The binder covers a patch of β-strands and adjoining loops on a lactococcin 972 family bacteriocin from Bacillus. This surface offers two tryptophans and a leucine to pack against, exposed backbone for hydrogen bonds, and a polar rim.

The target sequence: MKRTKKVVSALSLAAMLSMGGLSAYASGDEGPQSGEVNYDLHPINQVLEWAGGGWWEHWIDGIYSNYSKYEHNNRTHSTYVGTLIGSKSSGWVRPGAPAEASIKPTPTGNTAKWNTQ

The starting design, a helical minibinder of 92 residues: SSEAERRRREKDEIIARLQPEFERKGNAILERLRRDVSPAEYIRLASRIKRLADKIEASPKGVEALSLFIALADSTPSSDVDAFIDRVEGIL

This is the structural model for those sequences.
């Protein structure tokens, strides 16, 4: 069964620890969904969490890597990393396949996102 | 075969309805682990929880296992997570 509806983006504990703050997200999980975190450069803290019915691993590693991996068993999905000067997308991948992206971070303006169709 | 397909669809529907609560409970465990255990233990246990969720989704006993997961998650301290996973897996 699928539940229809647009959902609000969700942030993880790591987003709370990065001072980004997290608004409560809606529990409707039908239809396309997405979520996003933002980073400045700082010591890495890897985060693994459930998001939008999928499994999301995201982290930033100092000046070396801004990384995102998103897996979803049931929906077409993608992940994206962004910086002030560039971005990288996994493109859309089929259910069961991992979506991955990484890019060299900038001092600020780093993002990671997950999306489902 | 037709009845088996109907049961599978019913199971999948119930799992989908419980997904938001599972995510909230699972993420709460992950948040406690990240605070309470070493980084290596965090990754190991998070991987175990992820694999448990995949097993739950694939199992004909998934609804029972998921219900137990949700029922026990809030009362499971980080030191008990391996045993908690074992207990939920035991239903499958």
């Amino acid at each position: 069964m699928k539940r229809t509806k647009k959902v609000v983006s969700a942030l993880s504990l790591a987003a709370m620890l990065s001072m980004g703050g997290l608004s409560a997200y809606a529990s409707g999980d039908e239809g396309p969904q997405s979520g996003e975190v933002n980073y400045d450069l700082h010591p890495i803290n890897q985060v693994l969490e459930w998001a939008g019915g999928g499994w999301w691993e995201h982290w930033i590693d100092g000046i070396y890597s801004n990384y995102s991996k998103y897996e979803h068993n049931n929906r077409t999905h993608s992940t994206y990393v962004g910086t002030l000067i560039g971005s990288k997308s996994s493109g859309w991948v089929r259910p069961g396949a991992p979506a991955e992206a990484s890019i060299k971070p900038t001092p600020t303006g780093n993002t990671a996102k997950w999306n489902t169709q | 075969s037709s009845e088996a397909e109907r049961r599978r669809r019913e199971k999948d529907e119930i799992i989908a309805r419980l997904q938001p609560e599972f995510e909230r409970k699972g993420n709460a465990i992950l948040e406690r682990l990240r605070r309470d255990v070493s980084p290596a233990e965090y990754i190991r246990l998070a991987s175990r929880i992820k694999r448990l969720a995949d097993k739950i989704e694939a199992s004909p006993k998934g609804v029972e296992a998921l219900s137990l997961f949700i029922a026990l998650a809030d009362s499971t301290p980080s030191s008990d997570v391996d045993a908690f996973i074992d207990r939920v897996e035991g239903i499958l």

All structures and binding outcomes here come from computational prediction, and none is measured.

The first step changes binder Tyr42 to Trp in helix 2, where the tyrosine lies against target Leu48 and hydrogen-bonds to its backbone. The variant is a poorer predicted binder. The pose shifts and the indole touches target Gln46, Val47 and Leu48, but the hydrogen bond is gone, and broader packing apparently cannot replace it.

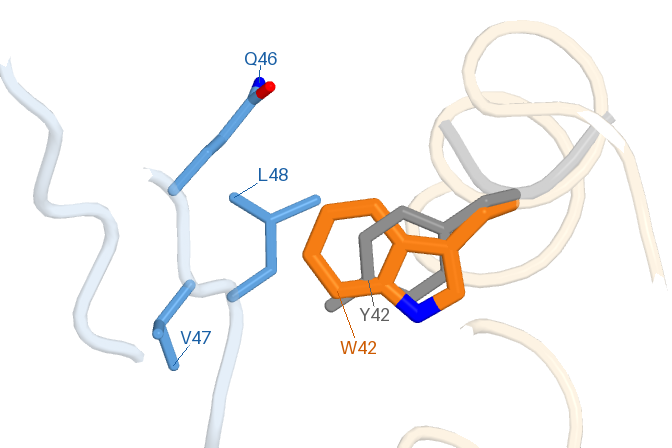
Tyr42 to Trp beside target Gln46, Val47 and Leu48, with the old side chain gray, the new one orange and target residues blue. Each close-up shows one of several predicted models, with close polar atoms joined by dashes; the text follows the consensus of the predictions, so the two can differ.

Again from the starting design, Glu31 to Ile is paired with Ala46 to Leu. Glu31, in helix 1, has no stable target contact, while Ala46, in helix 2, sits against target Leu48 and Trp55. The modelled interface deteriorates sharply, leaving no reliable pose. Crowding at the alanine's site is plausible, though the two effects cannot be separated.

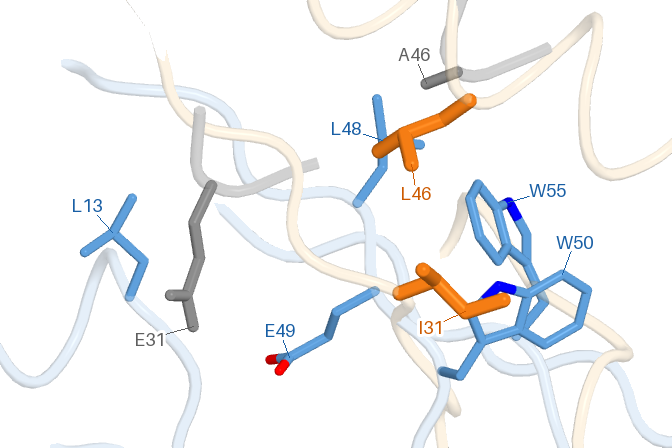
Glu31 to Ile and Ala46 to Leu, with target Leu48, Glu49, Trp50 and Trp55.

Ala46 to Ile changes that same contact with target Leu48 and Trp55 on its own. This is predicted to diminish binding. Isoleucine keeps only Leu48, and as the pose shifts, binder Tyr42 and Ile43 lose their contacts, although helix 1 gains some. The branched side chain probably wedges helix 2 away from the strands.

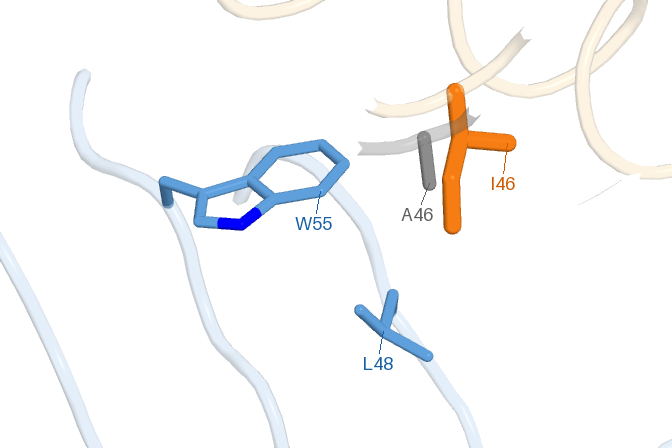
Ala46 to Ile beside target Leu48 and Trp55.

In helix 1, Asn27 to Tyr replaces a residue that touches target Glu49 and Trp50 and hydrogen-bonds to the Trp50 backbone. By the model, the variant is far less likely to bind. It cannot be placed with confidence, perhaps because a long ring cannot reproduce the short amide's bond.

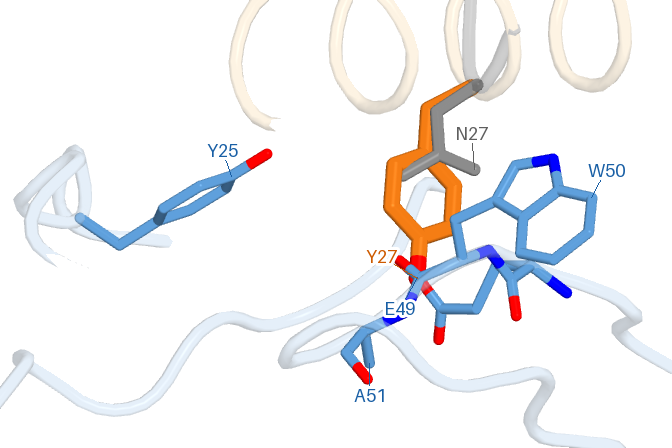
Asn27 to Tyr, with target Glu49, Trp50 and Ala51.

Asn27 to Phe puts a purely hydrophobic ring at that same backbone contact. Predicted binding diminishes greatly, with no dependable pose. Phenylalanine's side chain cannot make the hydrogen bond, and its bulk may add to the cost.

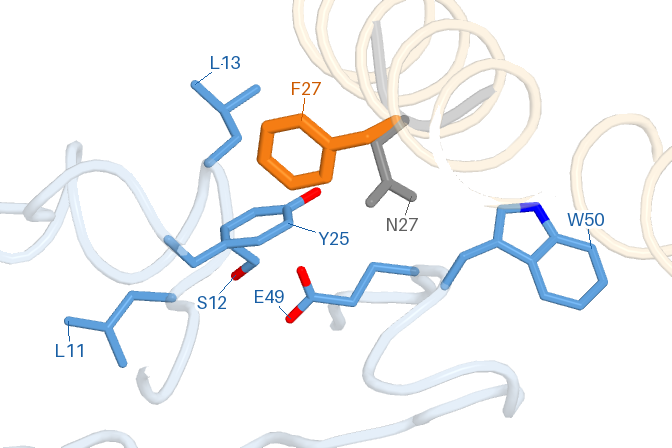
Asn27 to Phe near target Glu49 and Trp50.

Asn27 to Asp keeps the shape that fits against target Glu49 and Trp50 but swaps amide for carboxylate. The result is a much poorer predicted binder, without a settled pose. Size alone is therefore an unlikely explanation: aspartate lacks the amide's hydrogen-bond donor and brings negative charge near target Glu49.

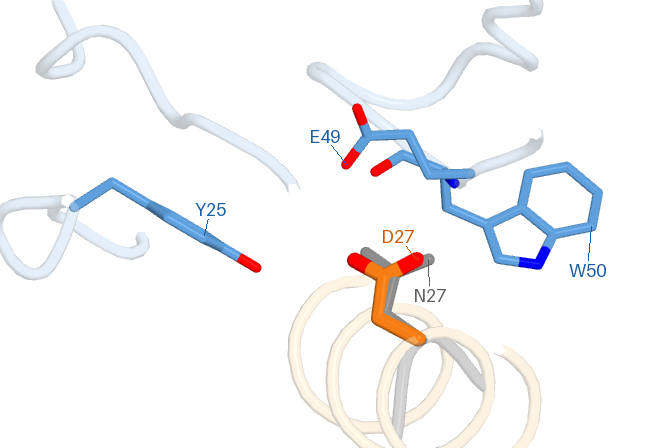
Asn27 to Asp, with target Tyr25, Glu49 and Trp50.

Asn27 to Glu offers a longer acidic side chain where the amide meets the target's Trp50 backbone. The modelled interface deteriorates severely, and no clear arrangement emerges. Taken together, these replacements suggest that the site needs a compact hydrogen-bond donor.

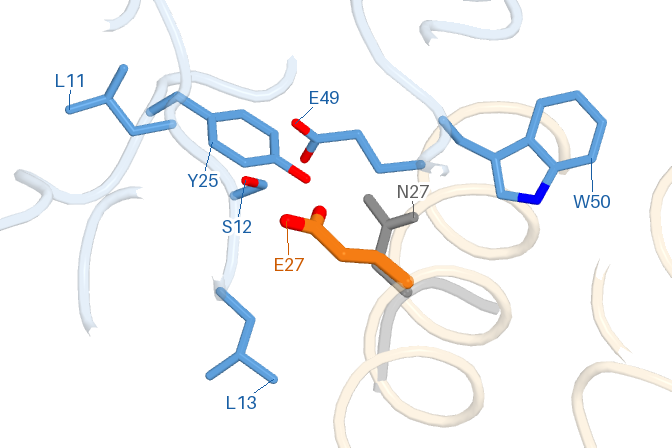
Asn27 to Glu near target Glu49 and Trp50.

Further along helix 1 comes Arg34 to Pro. The arginine hydrogen-bonds to the backbone of target Gln46 and rests on target Val47. The edit is predicted to diminish binding greatly, and the pose becomes uncertain. Proline lacks arginine's reach and may also distort the helix.

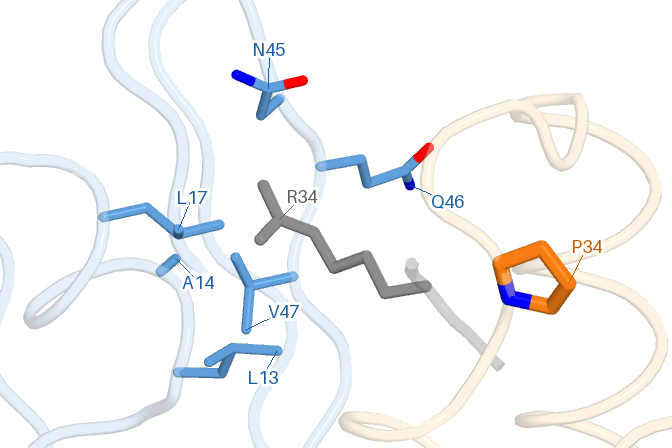
Arg34 to Pro, with target Asn45, Gln46 and Val47.

Glu31 to Asp shortens a helix 1 side chain with no lasting target contact. Predicted binding is essentially unchanged, so the starting design remains the best design so far. Aspartate likewise finds no partner, which probably explains the tolerance, although a shift in pose moves binder Ile43 from target Gln46 to Leu48.

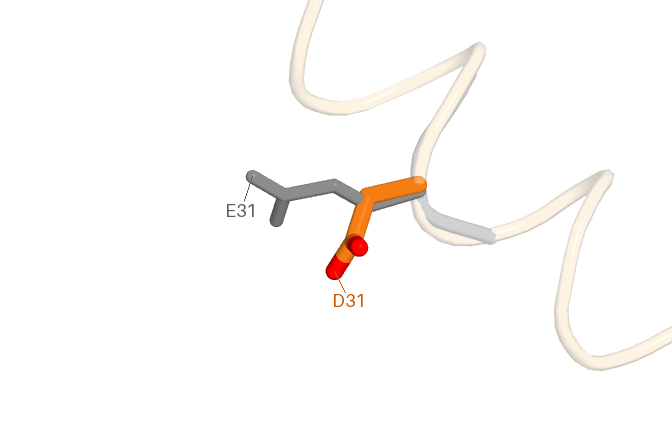
Glu31 to Asp, with no target residue near enough to draw.

The next step combines Glu23 to Met with Asn27 to Trp. Both original helix 1 residues touch target Trp50, with Glu23 bonding to the backbone of target Gly53 and Asn27 to that of Trp50. The model makes this variant far less likely to bind and finds no trustworthy pose. Losing both bonds is a plausible cause, but neither edit is isolated.

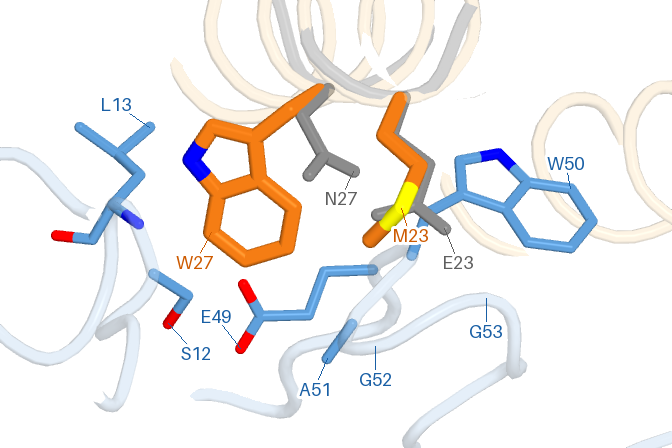
Glu23 to Met and Asn27 to Trp, with target Glu49 through Gly53.

In helix 2, Ala46 to Ile is joined by Lys50 to Phe. The alanine touches target Leu48 and Trp55, while the lysine lies along target Trp50 and Trp55 and forms a salt bridge with target Glu71. This is a far poorer predicted binder, with no reliable placement. Since Ile46 alone does less harm, Phe50 appears to add damage, perhaps by removing the charge pair.

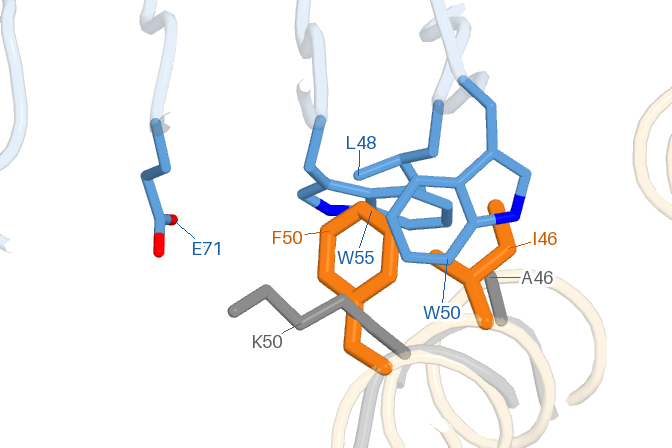
Ala46 to Ile and Lys50 to Phe, with target Leu48, Trp50, Trp55 and Glu71.

Arg17 to Ser, at a helix 1 position without steady target contact, accompanies Ala46 to Met, facing target Leu48 and Trp55. The modelled interface deteriorates greatly, and the binder's position is unresolved. Crowding by methionine would fit the other Ala46 variants, though the serine may contribute.

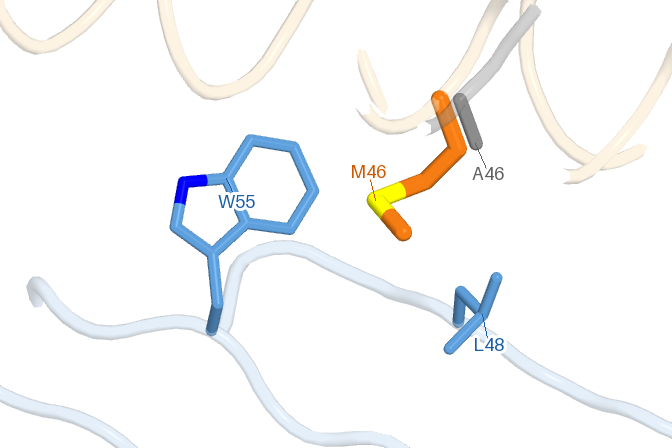
Ala46 to Met beside target Leu48 and Trp55.

Ile70 to Leu alters a helix 3 residue that makes no persistent contact with the target. The edit is predicted to boost binding and is carried forward. The pose shifts, but leucine gains no steady partner, so contacts do not explain the result. Better packing within the binder is one possibility.

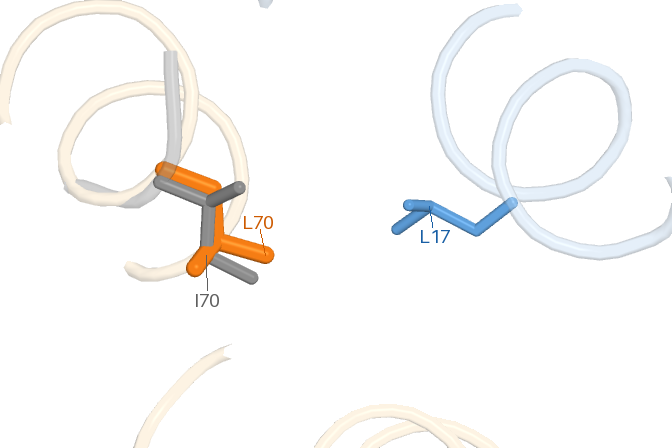
Ile70 to Leu, with target Leu17.

On that background, Glu13 to Ala comes with Ile49 to Leu. Glu13, in helix 1, has no regular target partner, while Ile49, in helix 2, touches target Trp50. The modelled interface improves, making this the best design so far. Ala13 stays out of the interface, Leu49 still meets Trp50, and the shifted pose brings binder Gln19 against target Gly53 and binder Glu23 against target Ala51. Both new residues favor helices and might steady the fold, but neither can take sole credit.

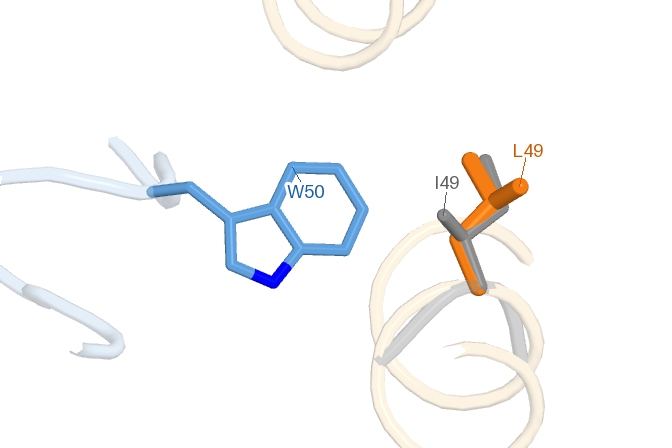
Ile49 to Leu beside target Trp50.

Next, Glu23 to Leu is combined with Tyr42 to Ser. Glu23 now touches target Trp50 and Ala51 and bonds to the backbone of target Gly52 and Gly53, while Tyr42 holds target Leu48 through packing and a backbone bond. Predicted binding diminishes steeply. In a different pose, Leu23 retains only the Trp50 contact and Ser42 has no stable partner. Removing backbone anchors from both helices probably accounts for this, in unknown shares.

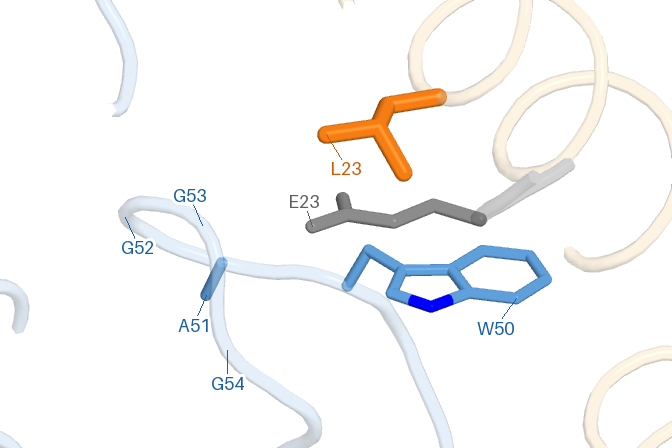
Glu23 to Leu, with target Trp50 through Gly54.

Glu23 to Phe and Ala46 to Val then replace the glutamate bonded to the target's glycine loop and the alanine against target Leu48 and Trp55. The variant is much less likely to bind, by the model, and has no convincing pose. Lost hydrogen bonds, crowding by valine, or both could be responsible.

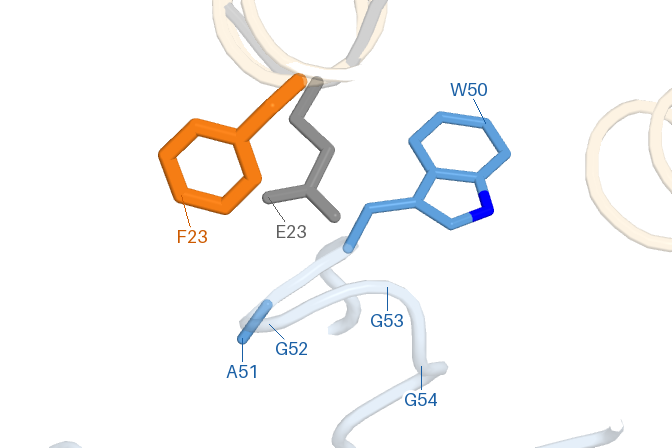
Glu23 to Phe, with target Trp50 through Gly54.

Ser47 to Arg lengthens a helix 2 residue that has no consistent target contact. The result is a better predicted binder, and the edit is kept. Arg47 forms a salt bridge with target Glu57. As the pose adjusts, binder Leu30 meets target Glu49 and binder Arg34 meets target Ile44, while binder Gln19 leaves target Gly53 and binder Glu23 releases target Ala51 and Gly52. The new charge pair and packing seem to outweigh those losses.

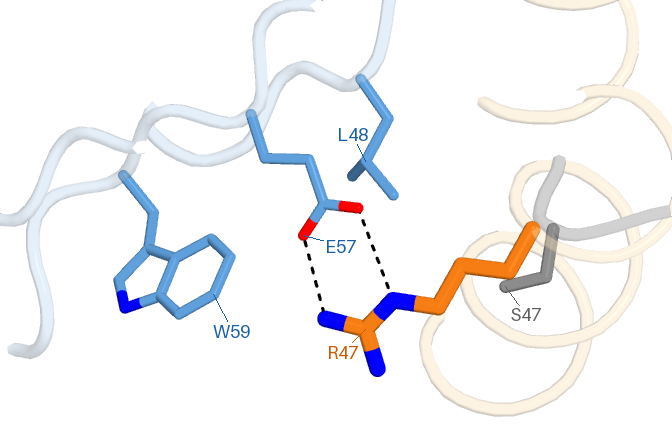
Ser47 to Arg, with target Leu48, Glu57 and Trp59.

The best design overall carries Glu13 to Ala, Ser47 to Arg, Ile49 to Leu and Ile70 to Leu. It is a far better predicted binder than the start, with a confidently modelled interface.

Its sequence: SSEAERRRREKDAIIARLQPEFERKGNAILERLRRDVSPAEYIRLARRLKRLADKIEASPKGVEALSLFLALADSTPSSDVDAFIDRVEGIL

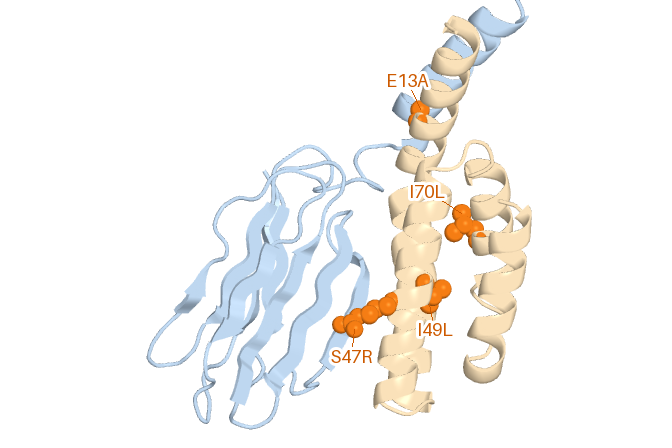
The whole final complex, with the target pale blue, the binder pale orange and side chains that differ from the start as orange spheres.

Against this target, the predictions favor two helices that cover its Leu48, Trp50 and Trp55 and hydrogen-bond to the nearby backbone. Binder Phe22, Leu30, Ala46 and Ala53 supply hydrophobic packing, with position 46 best kept small. Binder Glu23, Asn27 and Tyr42 provide polar groups that reach the backbone of target Gly53, Trp50 and Leu48, respectively. At the rim, long basic side chains at binder positions 47 and 50 pair with target Glu57 and Glu71, while the binder's own Asp54 and Glu57 bond to target Asn73, the latter also to Asn74. Leucine is favored at binder position 70, as is the Ala13 and Leu49 pair, for less evident reasons. The predictions argue against enlarging binder Ala46, putting rings or acids at position 27, placing proline at 34, or trading backbone hydrogen bonds for hydrophobic bulk.